The target is an HTH deoR-type domain-containing protein from Bacteria, and the binder is a nanobody whose residues are numbered straight along the chain rather than by an antibody scheme.

Target sequence: MSLKKMTRIDKISQLLIAKTGVSIRELAVELGVSEITIRRDLKQLEQQGTVKLINGVAIHRAAQNPHSTLPEYNLDYEVLHFGDRKARIGKKAASLIEPNDVIAIDTGSTCSYLTQNLPSGVHLTVLTYCMNTLAQLTTHPNYDVICAGGYLYPNTRMFYSPEGISLINRTCVNKAFLSTAGISGKLNVTCVAPHEMNAKSALMESSQTKILLLDSSKFRKICPTTFAYLSDFDIIVTDDELSAEWQGYIADLGIQLLLA

Starting binder sequence: QVQLQESGGGLVQAGGSLRLSCAVSGSIDDIFYVGWYRQAPGKQREFVASIENVPFTFYRDSVKGRFTISRDNAKNTVYLQMNSLKPEDTAVYYCNAVKYYNNNEDNYAVYWGQGTQVTVSS

Backbone model:
């Protein structure tokens, strides 16, 4: 019993951990089964959330040791496959920034693209709680940076603490740029984790103008935690693949819509 | 797969107490948080409380000071102690768990229990 035969699914998982993406053909050859068999196994793993299949390449979505394994390949992969839309959104959102603004930038890959497009020829004050945003801001010597620090969540690279929330509450923000994991059909704006809810709510409460950044794939997607309603936002920046139905909802709420 | 089984709901008078339990089983490695949500008839589901793998707990403002979330790691069970119950706390209470993968904010799985009814009479 101690030398148990590994299942084909376990072998697939181990191969995907050892390599940075494996094609269906490679898996079929390695495991001595048909490509159809491999596709079925990968569909099961994808439904479980442990694998992502893109253009015939399987990528592991979970590390065996989540605290010691850096998922830089998975992060780079997400950038490469959705980055075009997010880059356009980030660039369009950056056009809303005026010299001497006090801005807040939320966590998330779309907000990371905003950070990459910040104007280098002006002074800004930038509030963040994201490690990646903080690192990018160090390339702008003319910015004043406020970091709402605390415990660093390795999965989201977000800082959180009650003290950090207090710092946000004491900051007068001109424009807050927020991300979302999805907007439900009932117009709930959602995130995955409750600590995100507290931080996002604080940003919105401390800001004069509330700007939501999301690619169109986030519409009709729901996560466990509502942090706002769509009507709470002044501006939405999304890509030009947004349906006419959703554009209509946004217009009916009087929200400024920018299509990137 | 993660399985969540709630228990401990029931009928209680206003001002009374109940303790909900959520037994967590299956592939429980890498669970990031376990939480409680509730849904009253005709209303949307709302966050109640959560406990994470770090020493943070979170509460909806309307339940702070009345509800306490806790965890028994030996039993893989999360509890919601509900004191000073009010008629507006009447709802189906759902246990929820989230796993994150590969330090990627878009790489997560969400699991829900079947729910347990809490009814608070005046």
């Amino acid at each position: 019993m101690s030398l148990k035969k590994m299942t084909r699914i376990d072998k697939i998982s181990q191969l995907l951990i050892a390599k940075t993406g494996v094609s269906i053909r490679e898996l079929a050859v390695e495991l001595g089964v048909s490509e159809i068999t491999i596709r079925r196994d990968l569909k099961q793993l994808e439904q479980q959330g442990t694998v992502k299949l893109i253009n015939g390449v399987a990528i592991h979505r979970a590390a065996q040791n989540p605290h010691s394994t850096l998922p830089e390949y998975n992060l780079d992969y997400e950038v490469l496959h959705f980055g075009d839309r997010k880059a356009r959104i980030g660039k369009k959102a950056a056009s809303l920034i005026e010299p001497n603004d006090v801005i807040a930038i939320d966590t998330g890959s779309t907000c990371s693209y905003l950070t990459q497009n910040l104007p280098s020829g002006v002074h800004l004050t930038v509030l963040t709680y994201c490690m990646n945003t903080l690192a990018q801001l160090t390339t702008h010597p003319n910015y004043d940076v406020i970091c709402a620090g605390g415990y660093l969540y390795p999965n989201t690279r977000m800082f959180y603490s009650p003290e950090g929330i207090s710092l946000i509450n004491r900051t007068c923000v001109n424009k807050a740029f927020l991300s979302t994991a999805g907007i439900s059909g009932k117009l709930n704006v959602t995130c995955v984790a409750p600590h995100e809810m507290n931080a996002k709510s604080a940003l919105m409460e401390s800001s004069q103008t509330k700007i939501l950044l999301l690619d169109s794939s986030k519409f009709r997607k729901i996560c466990p935690t509502t942090f706002a309603y769509l009507s709470d936002f002044d501006i939405i920046v999304t890509d030009d693949e947004l349906s006419a139905e959703w554009q209509g909802y946004i217009a009916d709420l009087g929200i400024q819509l920018l299509l990137a | 797969q993660v399985q969540l089984q709630e228990s401990g709901g029931g009928l209680v008078q206003a001002g009374g107490s109940l303790r909900l339990s959520c037994a967590v089983s299956g592939s429980i490695d890498d669970i990031f948080y376990v939480g409680w949500y509730r849904q009253a008839p005709g209303k949307q589901r709302e966050f109640v409380a959560s406990i994470e793998n770090v020493p943070f707990t979170f509460y909806r403002d309307s339940v702070k000071g009345r509800f306490t979330i806790s965890r028994d790691n030996a039993k893989n069970t999360v509890y919601l102690q509900m004191n000073s119950l009010k008629p507006e706390d009447t709802a189906v209470y759902y246990c929820n768990a989230v796993k994150y993968y590969n330090n990627n904010e878009d790489n997560y799985a969400v699991y829900w229990g079947q729910g347990t009814q809490v009814t608070v009479s005046s």

Every structure and every outcome described here was computed, and none was measured in a laboratory.

The first round paired two edits to the starting design: S50T in the binder's CDR2 and N107D in its CDR3. The modelled interface stayed about the same, so the starting design remained the working design. S50 had rested against the target's P194, and T50 did likewise. N107 had no steady contact with the target, and neither did D107. The pose shifted, and the binder's F56 picked up a contact with the target's Y153. The flat result may simply reflect how little changed: threonine is only slightly larger than serine and equally uncharged, and the new aspartate met nothing.

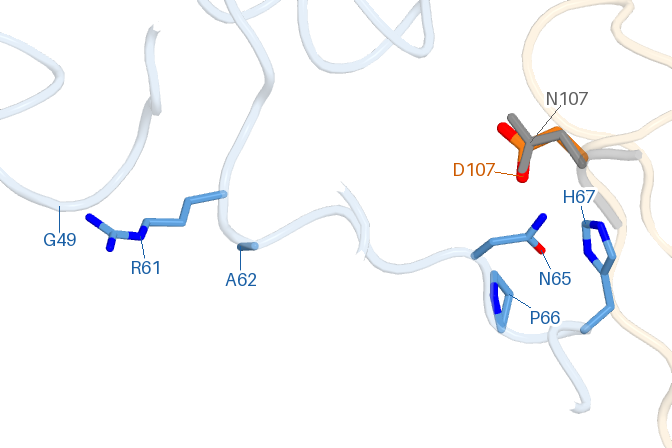
Close-up of the N107D edit, with the old side chain in gray, the new one in orange and target residues including R61, N65, P66 and H67 in blue. Only one of the repeated predictions is pictured each time, with dashes for its possible hydrogen bonds; some don't hold up in repeat predictions, and the text doesn't count them.

Round two combined F32V in CDR1 with F58K in CDR2. The modelled interface deteriorated severely, and the working design was left as it was. F32 had sat against the target's Y153, A193 and H195, whereas V32 reached none of them steadily. F58 had covered Y160, P194, H195 and N198. K58 still lay against P194, touched M197 and formed an H-bond to N198, but it gave up Y160 and H195. Elsewhere, the binder's Y37 lost its H-bond to T225, and F47 came away from P194 and M197. New H-bonds from E52 and E105 did not make up for this in the prediction. A likely reason is that two broad aromatic surfaces were lost together, though the round cannot say which loss mattered more.

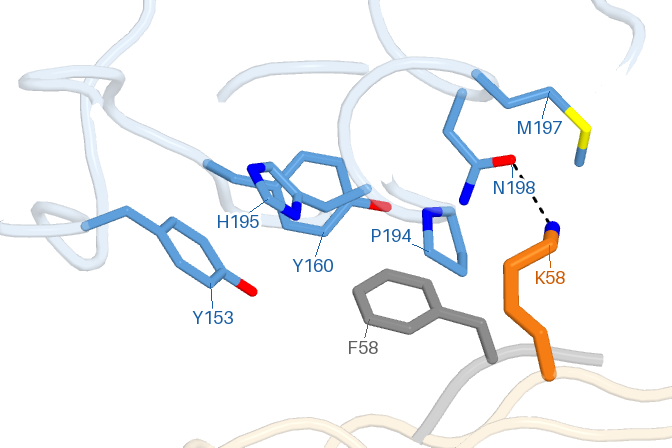
Close-up of the F58K edit beside the target's Y160, P194, H195, M197 and N198.

Next came two edits in CDR3, N103G and N107Q. The modelled interface neither improved nor deteriorated noticeably, and the working design stood. N103 had touched the target's N155, and G103, with no side chain to offer, had no steady contact. Q107, by contrast, gained an H-bond to the target's T20 and lay against it. The binder's V98 also moved off V192. The gain at one position may have offset the losses at the others, but with both edits made at once that remains a guess.

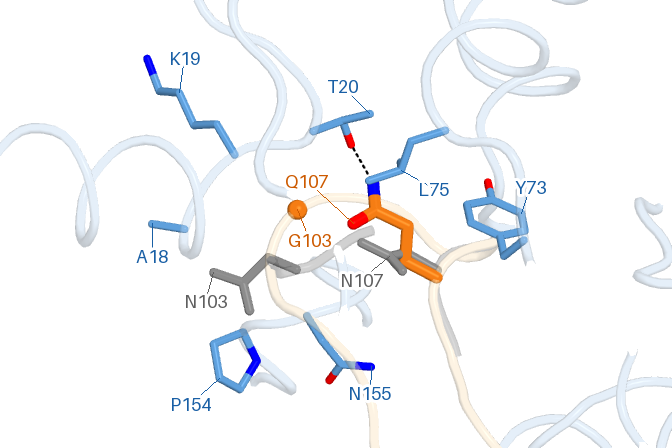
Close-up of the N103G and N107Q edits, with target residues including T20, L75 and N155.

The fourth round made a single edit, Y33L, in CDR1. The modelled interface held roughly level, and the working design did not change. This is more surprising than it sounds. Y33 had made an H-bond to the backbone of the target's V192 and rested on A193 and P194, while L33 kept only A193. The pose shifted as well, and the binder's Y100 lost its contacts with T156 and V192 and its H-bond to E196. On paper that is a clear loss, and the contacts do not explain why the prediction was indifferent to it. Counting contacts is not the same as knowing what each is worth.

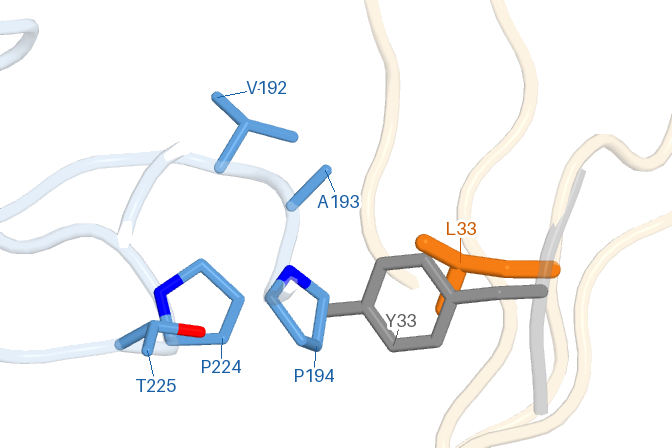
Close-up of the Y33L edit near the target's V192, A193 and P194.

Round five returned to position 58 with F58D in CDR2, alongside Y101W in CDR3. The modelled interface became far worse, and the working design was kept. D58 held an H-bond to the target's N198 but lost the contacts F58 had made with Y160, P194 and H195. W101 found a new contact with P71, where Y101 had touched nothing steadily, and the binder's F32 and Y100 gained contacts too. A plausible reading is that a small, charged aspartate could not replace the nonpolar surface of phenylalanine. The tryptophan came along in the same round, however, so its share of the result is unknown.

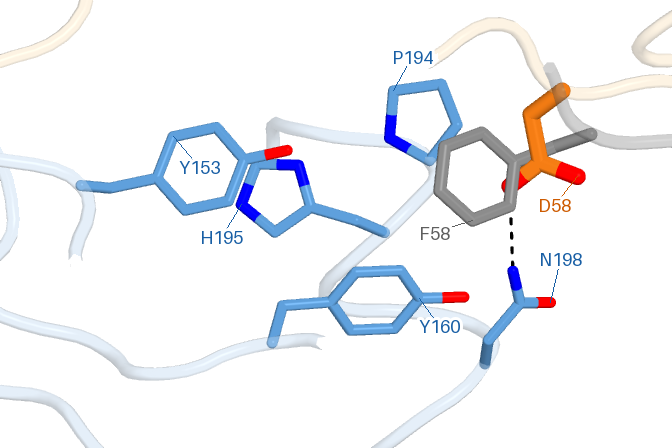
Close-up of the F58D edit, with the target's Y153, Y160, P194, H195 and N198.

Two more CDR3 edits followed, Y101F and N107V. The modelled interface was essentially unchanged, and so was the working design. F101, like Y101, made no steady contact with the target, and V107 only grazed L75. The pose moved a little, bringing the binder's E105 against T156. Side chains that hardly meet the target can often be exchanged at little cost, which would fit this result.

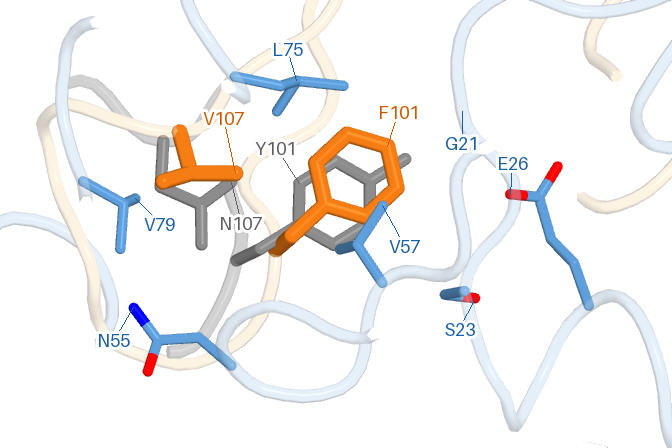
Close-up of the Y101F and N107V edits, with the old binder laid onto the new pose and target residues including V57, L75 and V79.

The seventh round placed S50R and F56Y together in CDR2. The modelled interface deteriorated drastically, and the working design stayed in place. S50 had been a small residue against the target's P194, and F56 had rested on Y151 and Y160. With both edits in, the prediction no longer settled on a reliable arrangement, so there are no new contacts worth reading. Arginine is much larger than serine and carries a charge, which may have been hard to fit there. Since F56Y was never tried alone, its part cannot be separated.

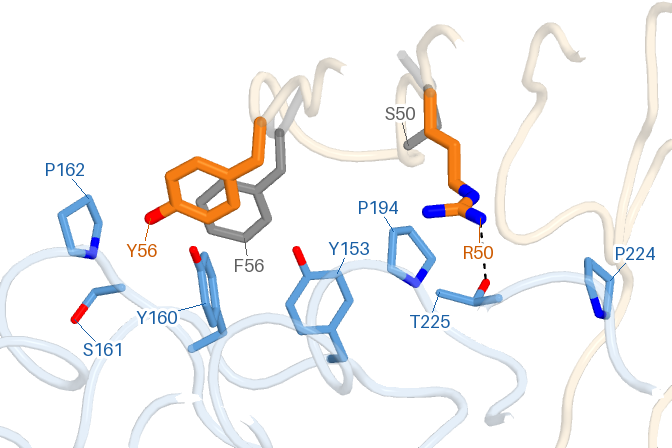
Close-up of the S50R and F56Y edits near the target's Y160, P162, P194 and P224.

In round eight, V98I and Y108K were made in CDR3. The modelled interface got worse, though not as badly as in the most damaging rounds, and the working design was retained. The listed contacts do not show why. I98 kept V98's contact with the target's V192 and added P224, and K108 still touched V192 and C223, as Y108 had. The binder's D106 did come close to the target's D215, two like charges near each other. One possibility is that a charged lysine suited the surface beside V192 less well than an aromatic ring.

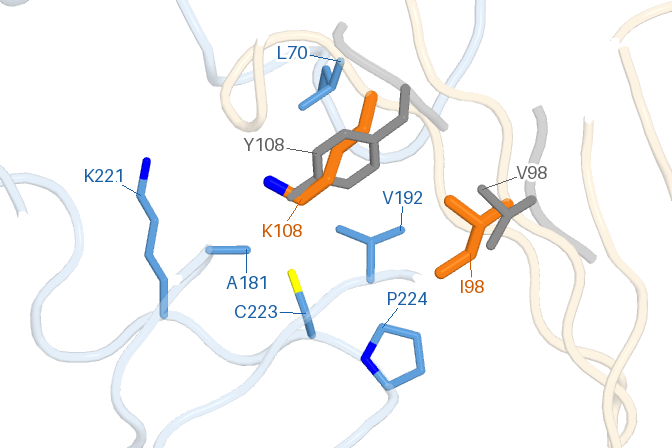
Close-up of the V98I and Y108K edits, with target residues including V192, C223 and P224.

Round nine tested one edit, Y100R, in CDR3. The modelled interface improved, and the edited binder became the working design. Y100 had lain against the target's N155, T156 and V192, with an H-bond to E196. R100 kept T156 and V192, formed a salt bridge with E196, and made an H-bond to N155 through its own backbone. Nearby, the binder's N104 gained an H-bond to K86 and a contact with S109, N103 reached T156, and S50 lost P194. The simplest inference is charge: a positive arginine faces a negative glutamate.

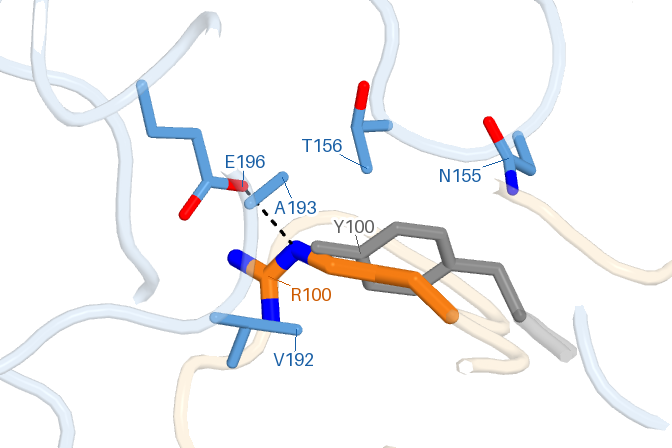
Close-up of the Y100R edit beside the target's N155, T156, V192 and E196.

With R100 in place, the tenth round brought N102D and Y108F, both in CDR3. The modelled interface improved again, and both edits were carried forward. The contacts at the two positions barely differed. D102 brushed the target's N155 and T156 just as N102 had, and F108 covered V192 and C223 just as Y108 had. The contacts therefore do not account for the gain, nor do they say which edit earned it. Y108's hydroxyl had made no listed H-bond, so losing it may have cost little in this nonpolar spot.

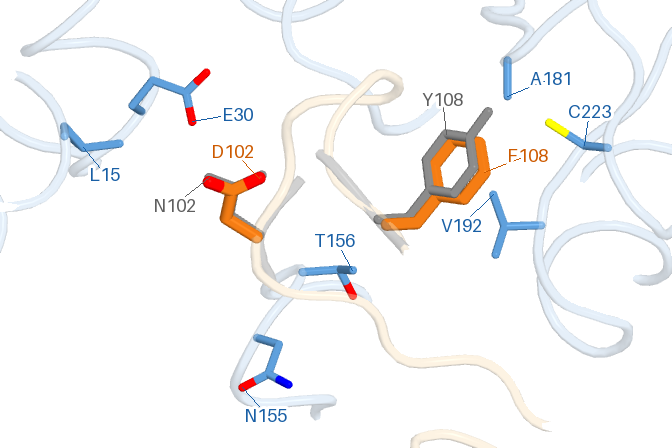
Close-up of the N102D and Y108F edits, with target residues including N155, T156, V192 and C223.

Y33S in CDR1 and V54K in CDR2 were the edits of round eleven. The modelled interface came out about even, and the working design was unchanged. S33 merely grazed the target's P194, having lost Y33's contact with A193 and its H-bond to the backbone of V192. K54 still lay along Y151 and Y153, as V54 had. The binder's E52 gained an H-bond to the backbone of H195, and P55 and F56 each added a contact, while N103 lost its H-bond to T107. These gains may have balanced the loss at position 33.

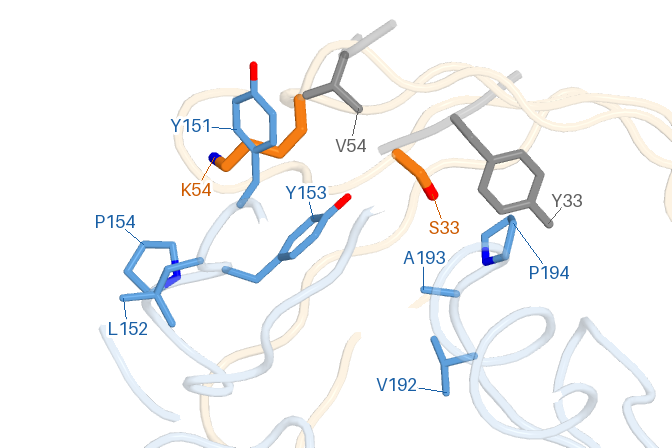
Close-up of the Y33S and V54K edits near the target's Y151, Y153, V192, A193 and P194.

Round twelve made R100H and Y101S in CDR3. The modelled interface deteriorated, and the working design kept its arginine. H100 preserved the backbone H-bond to the target's N155 and the contacts with T156 and V192, but the salt bridge with E196 was gone. S101 only skimmed N155, much as Y101 had. The binder's N103 also lost its H-bonds to T107 and to the backbone of G108. Histidine is often uncharged near neutral pH, so a weaker pull toward E196 is a reasonable inference, although Y101S was present too.

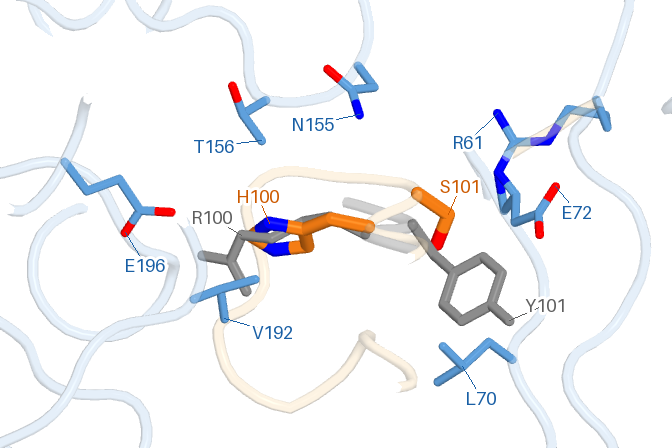
Close-up of the R100H and Y101S edits, with the old binder laid onto the new pose and target residues including N155, T156, V192 and E196.

The thirteenth round put the original residue back with R100Y, this time as a lone edit. The modelled interface worsened, and R100 was kept. Y100 now touched only the target's T156. It had lost V192, the backbone H-bond to N155 and the salt bridge with E196. Elsewhere, the binder's E105 lost its salt bridge with K86 and N103 its H-bond to S112, while Q44 gained an H-bond to N188. Going from tyrosine to arginine had helped and going back hurt, which supports the idea that a positive charge near E196 is favorable.

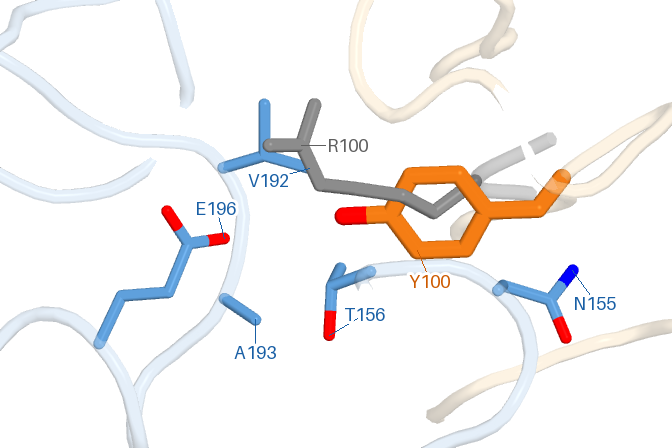
Close-up of the R100Y edit, with the old binder laid onto the new pose and the target's N155, T156, V192, A193 and E196.

Round fourteen consisted of N104S in CDR3. The modelled interface showed no clear change, and the working design remained. N104 had made an H-bond to the target's K86, whereas the shorter S104 only brushed K86 and S109. The binder's N103 lost its H-bonds to T107 and the backbone of G108, while Q44 gained one to N188. That new H-bond may have made up for part of the loss.

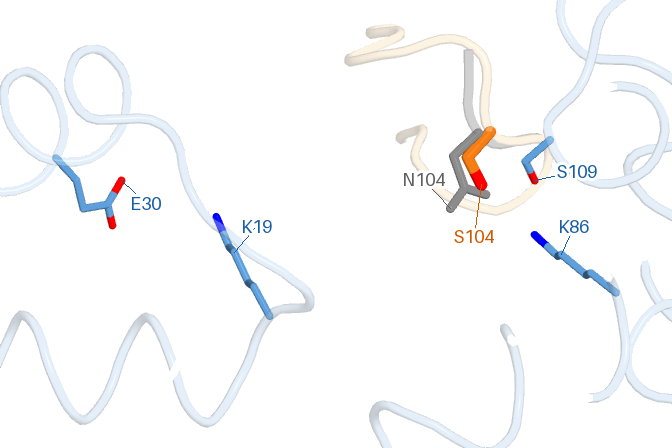
Close-up of the N104S edit near the target's K86 and S109.

F32A in CDR1 and D106Y in CDR3 came together in the next round. The modelled interface deteriorated greatly, and neither edit was carried forward. A32 had no steady contact in place of F32's with the target's Y153, A193 and H195. D106 had formed salt bridges with K86 and K218, despite lying near the like-charged D215. Y106 kept only K218, through an H-bond and direct contact. Losing a negative charge between two lysines would plausibly hurt, as would losing the ring at position 32, and the two effects cannot be separated.

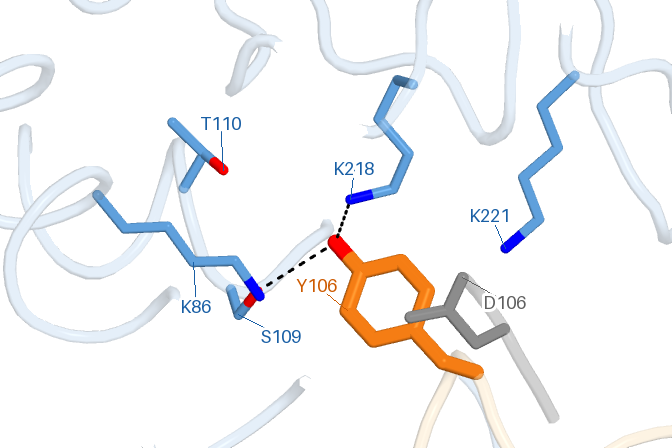
Close-up of the D106Y edit, with the target's K86, S109, T110 and K218.

The sixteenth round changed the same two positions, with F32M and D106E. The modelled interface improved, and this binder became the working design. M32 kept the target's Y153 and H195 but let go of A193. E106 kept both salt bridges, with K86 and K218, and added an H-bond to H81, though it was still near D215. The binder's N103 moved from T107 and G108 to S109, N104 gained an H-bond to S109, and E105 touched S179. Glutamate carries the same charge as aspartate on a longer side chain, which may explain the extra reach to H81. How much F32M contributed is unknown.

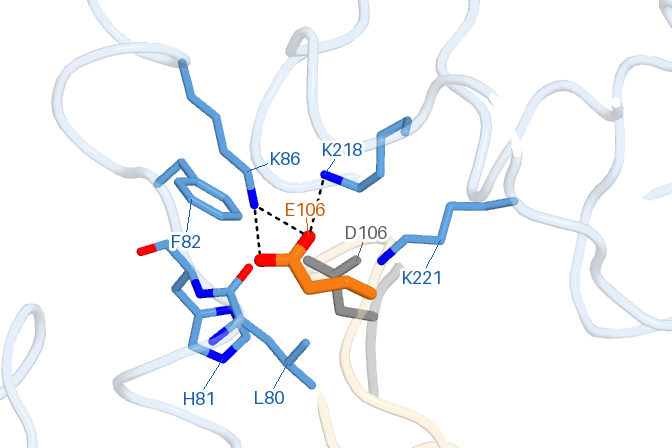
Close-up of the D106E edit, with target residues including H81, K86 and K218.

That last working design was the best overall, and its modelled interface was far better than that of the starting design. It carried F32M, Y100R, N102D, D106E and Y108F.

Final binder sequence: QVQLQESGGGLVQAGGSLRLSCAVSGSIDDIMYVGWYRQAPGKQREFVASIENVPFTFYRDSVKGRFTISRDNAKNTVYLQMNSLKPEDTAVYYCNAVKRYDNNEENFAVYWGQGTQVTVSS

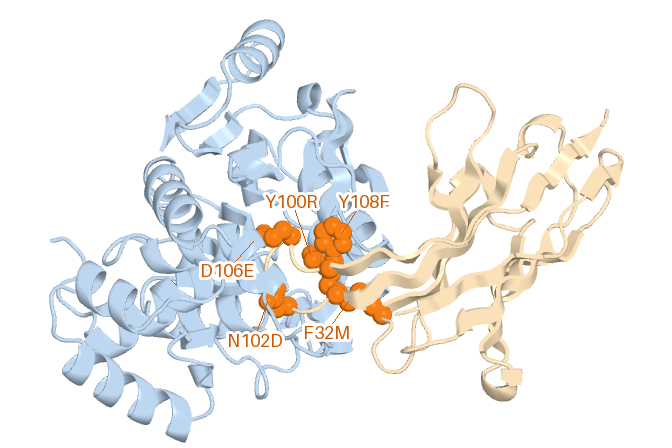
The whole final complex, with the target in pale blue, the binder in pale orange and the side chains that differ from the start as orange spheres.

What does this target want from a binder? The predictions favor a positive charge at binder position 100, facing the target's E196. This is the best-supported lesson, because arginine beat tyrosine in both directions with no other edit present. At position 106 they favor a negative charge between K86 and K218, with glutamate looking better than aspartate, though position 32 changed in the same rounds.

Position 58 appears to need a broad, nonpolar side chain against Y160, P194 and H195. Lysine and aspartate both came with large losses, each alongside another edit. Position 32 seems to want a sizeable nonpolar residue reaching Y153 and H195: phenylalanine and methionine did, while valine and alanine fell short in rounds that went badly. At position 108 an aromatic residue beside V192 and C223 looks safer than lysine, and at position 50 a small residue near P194 looks safer than arginine. Both of those lessons also rest on paired edits.

Other positions were more forgiving. Leucine at 33, serine at 104 and several residues at 107 left the prediction about level, so they are reasonable places to vary a design for other reasons. The predictions advise against putting charge where F58 sits, shrinking the side chain at 32, or removing the charges that face E196, K86 and K218.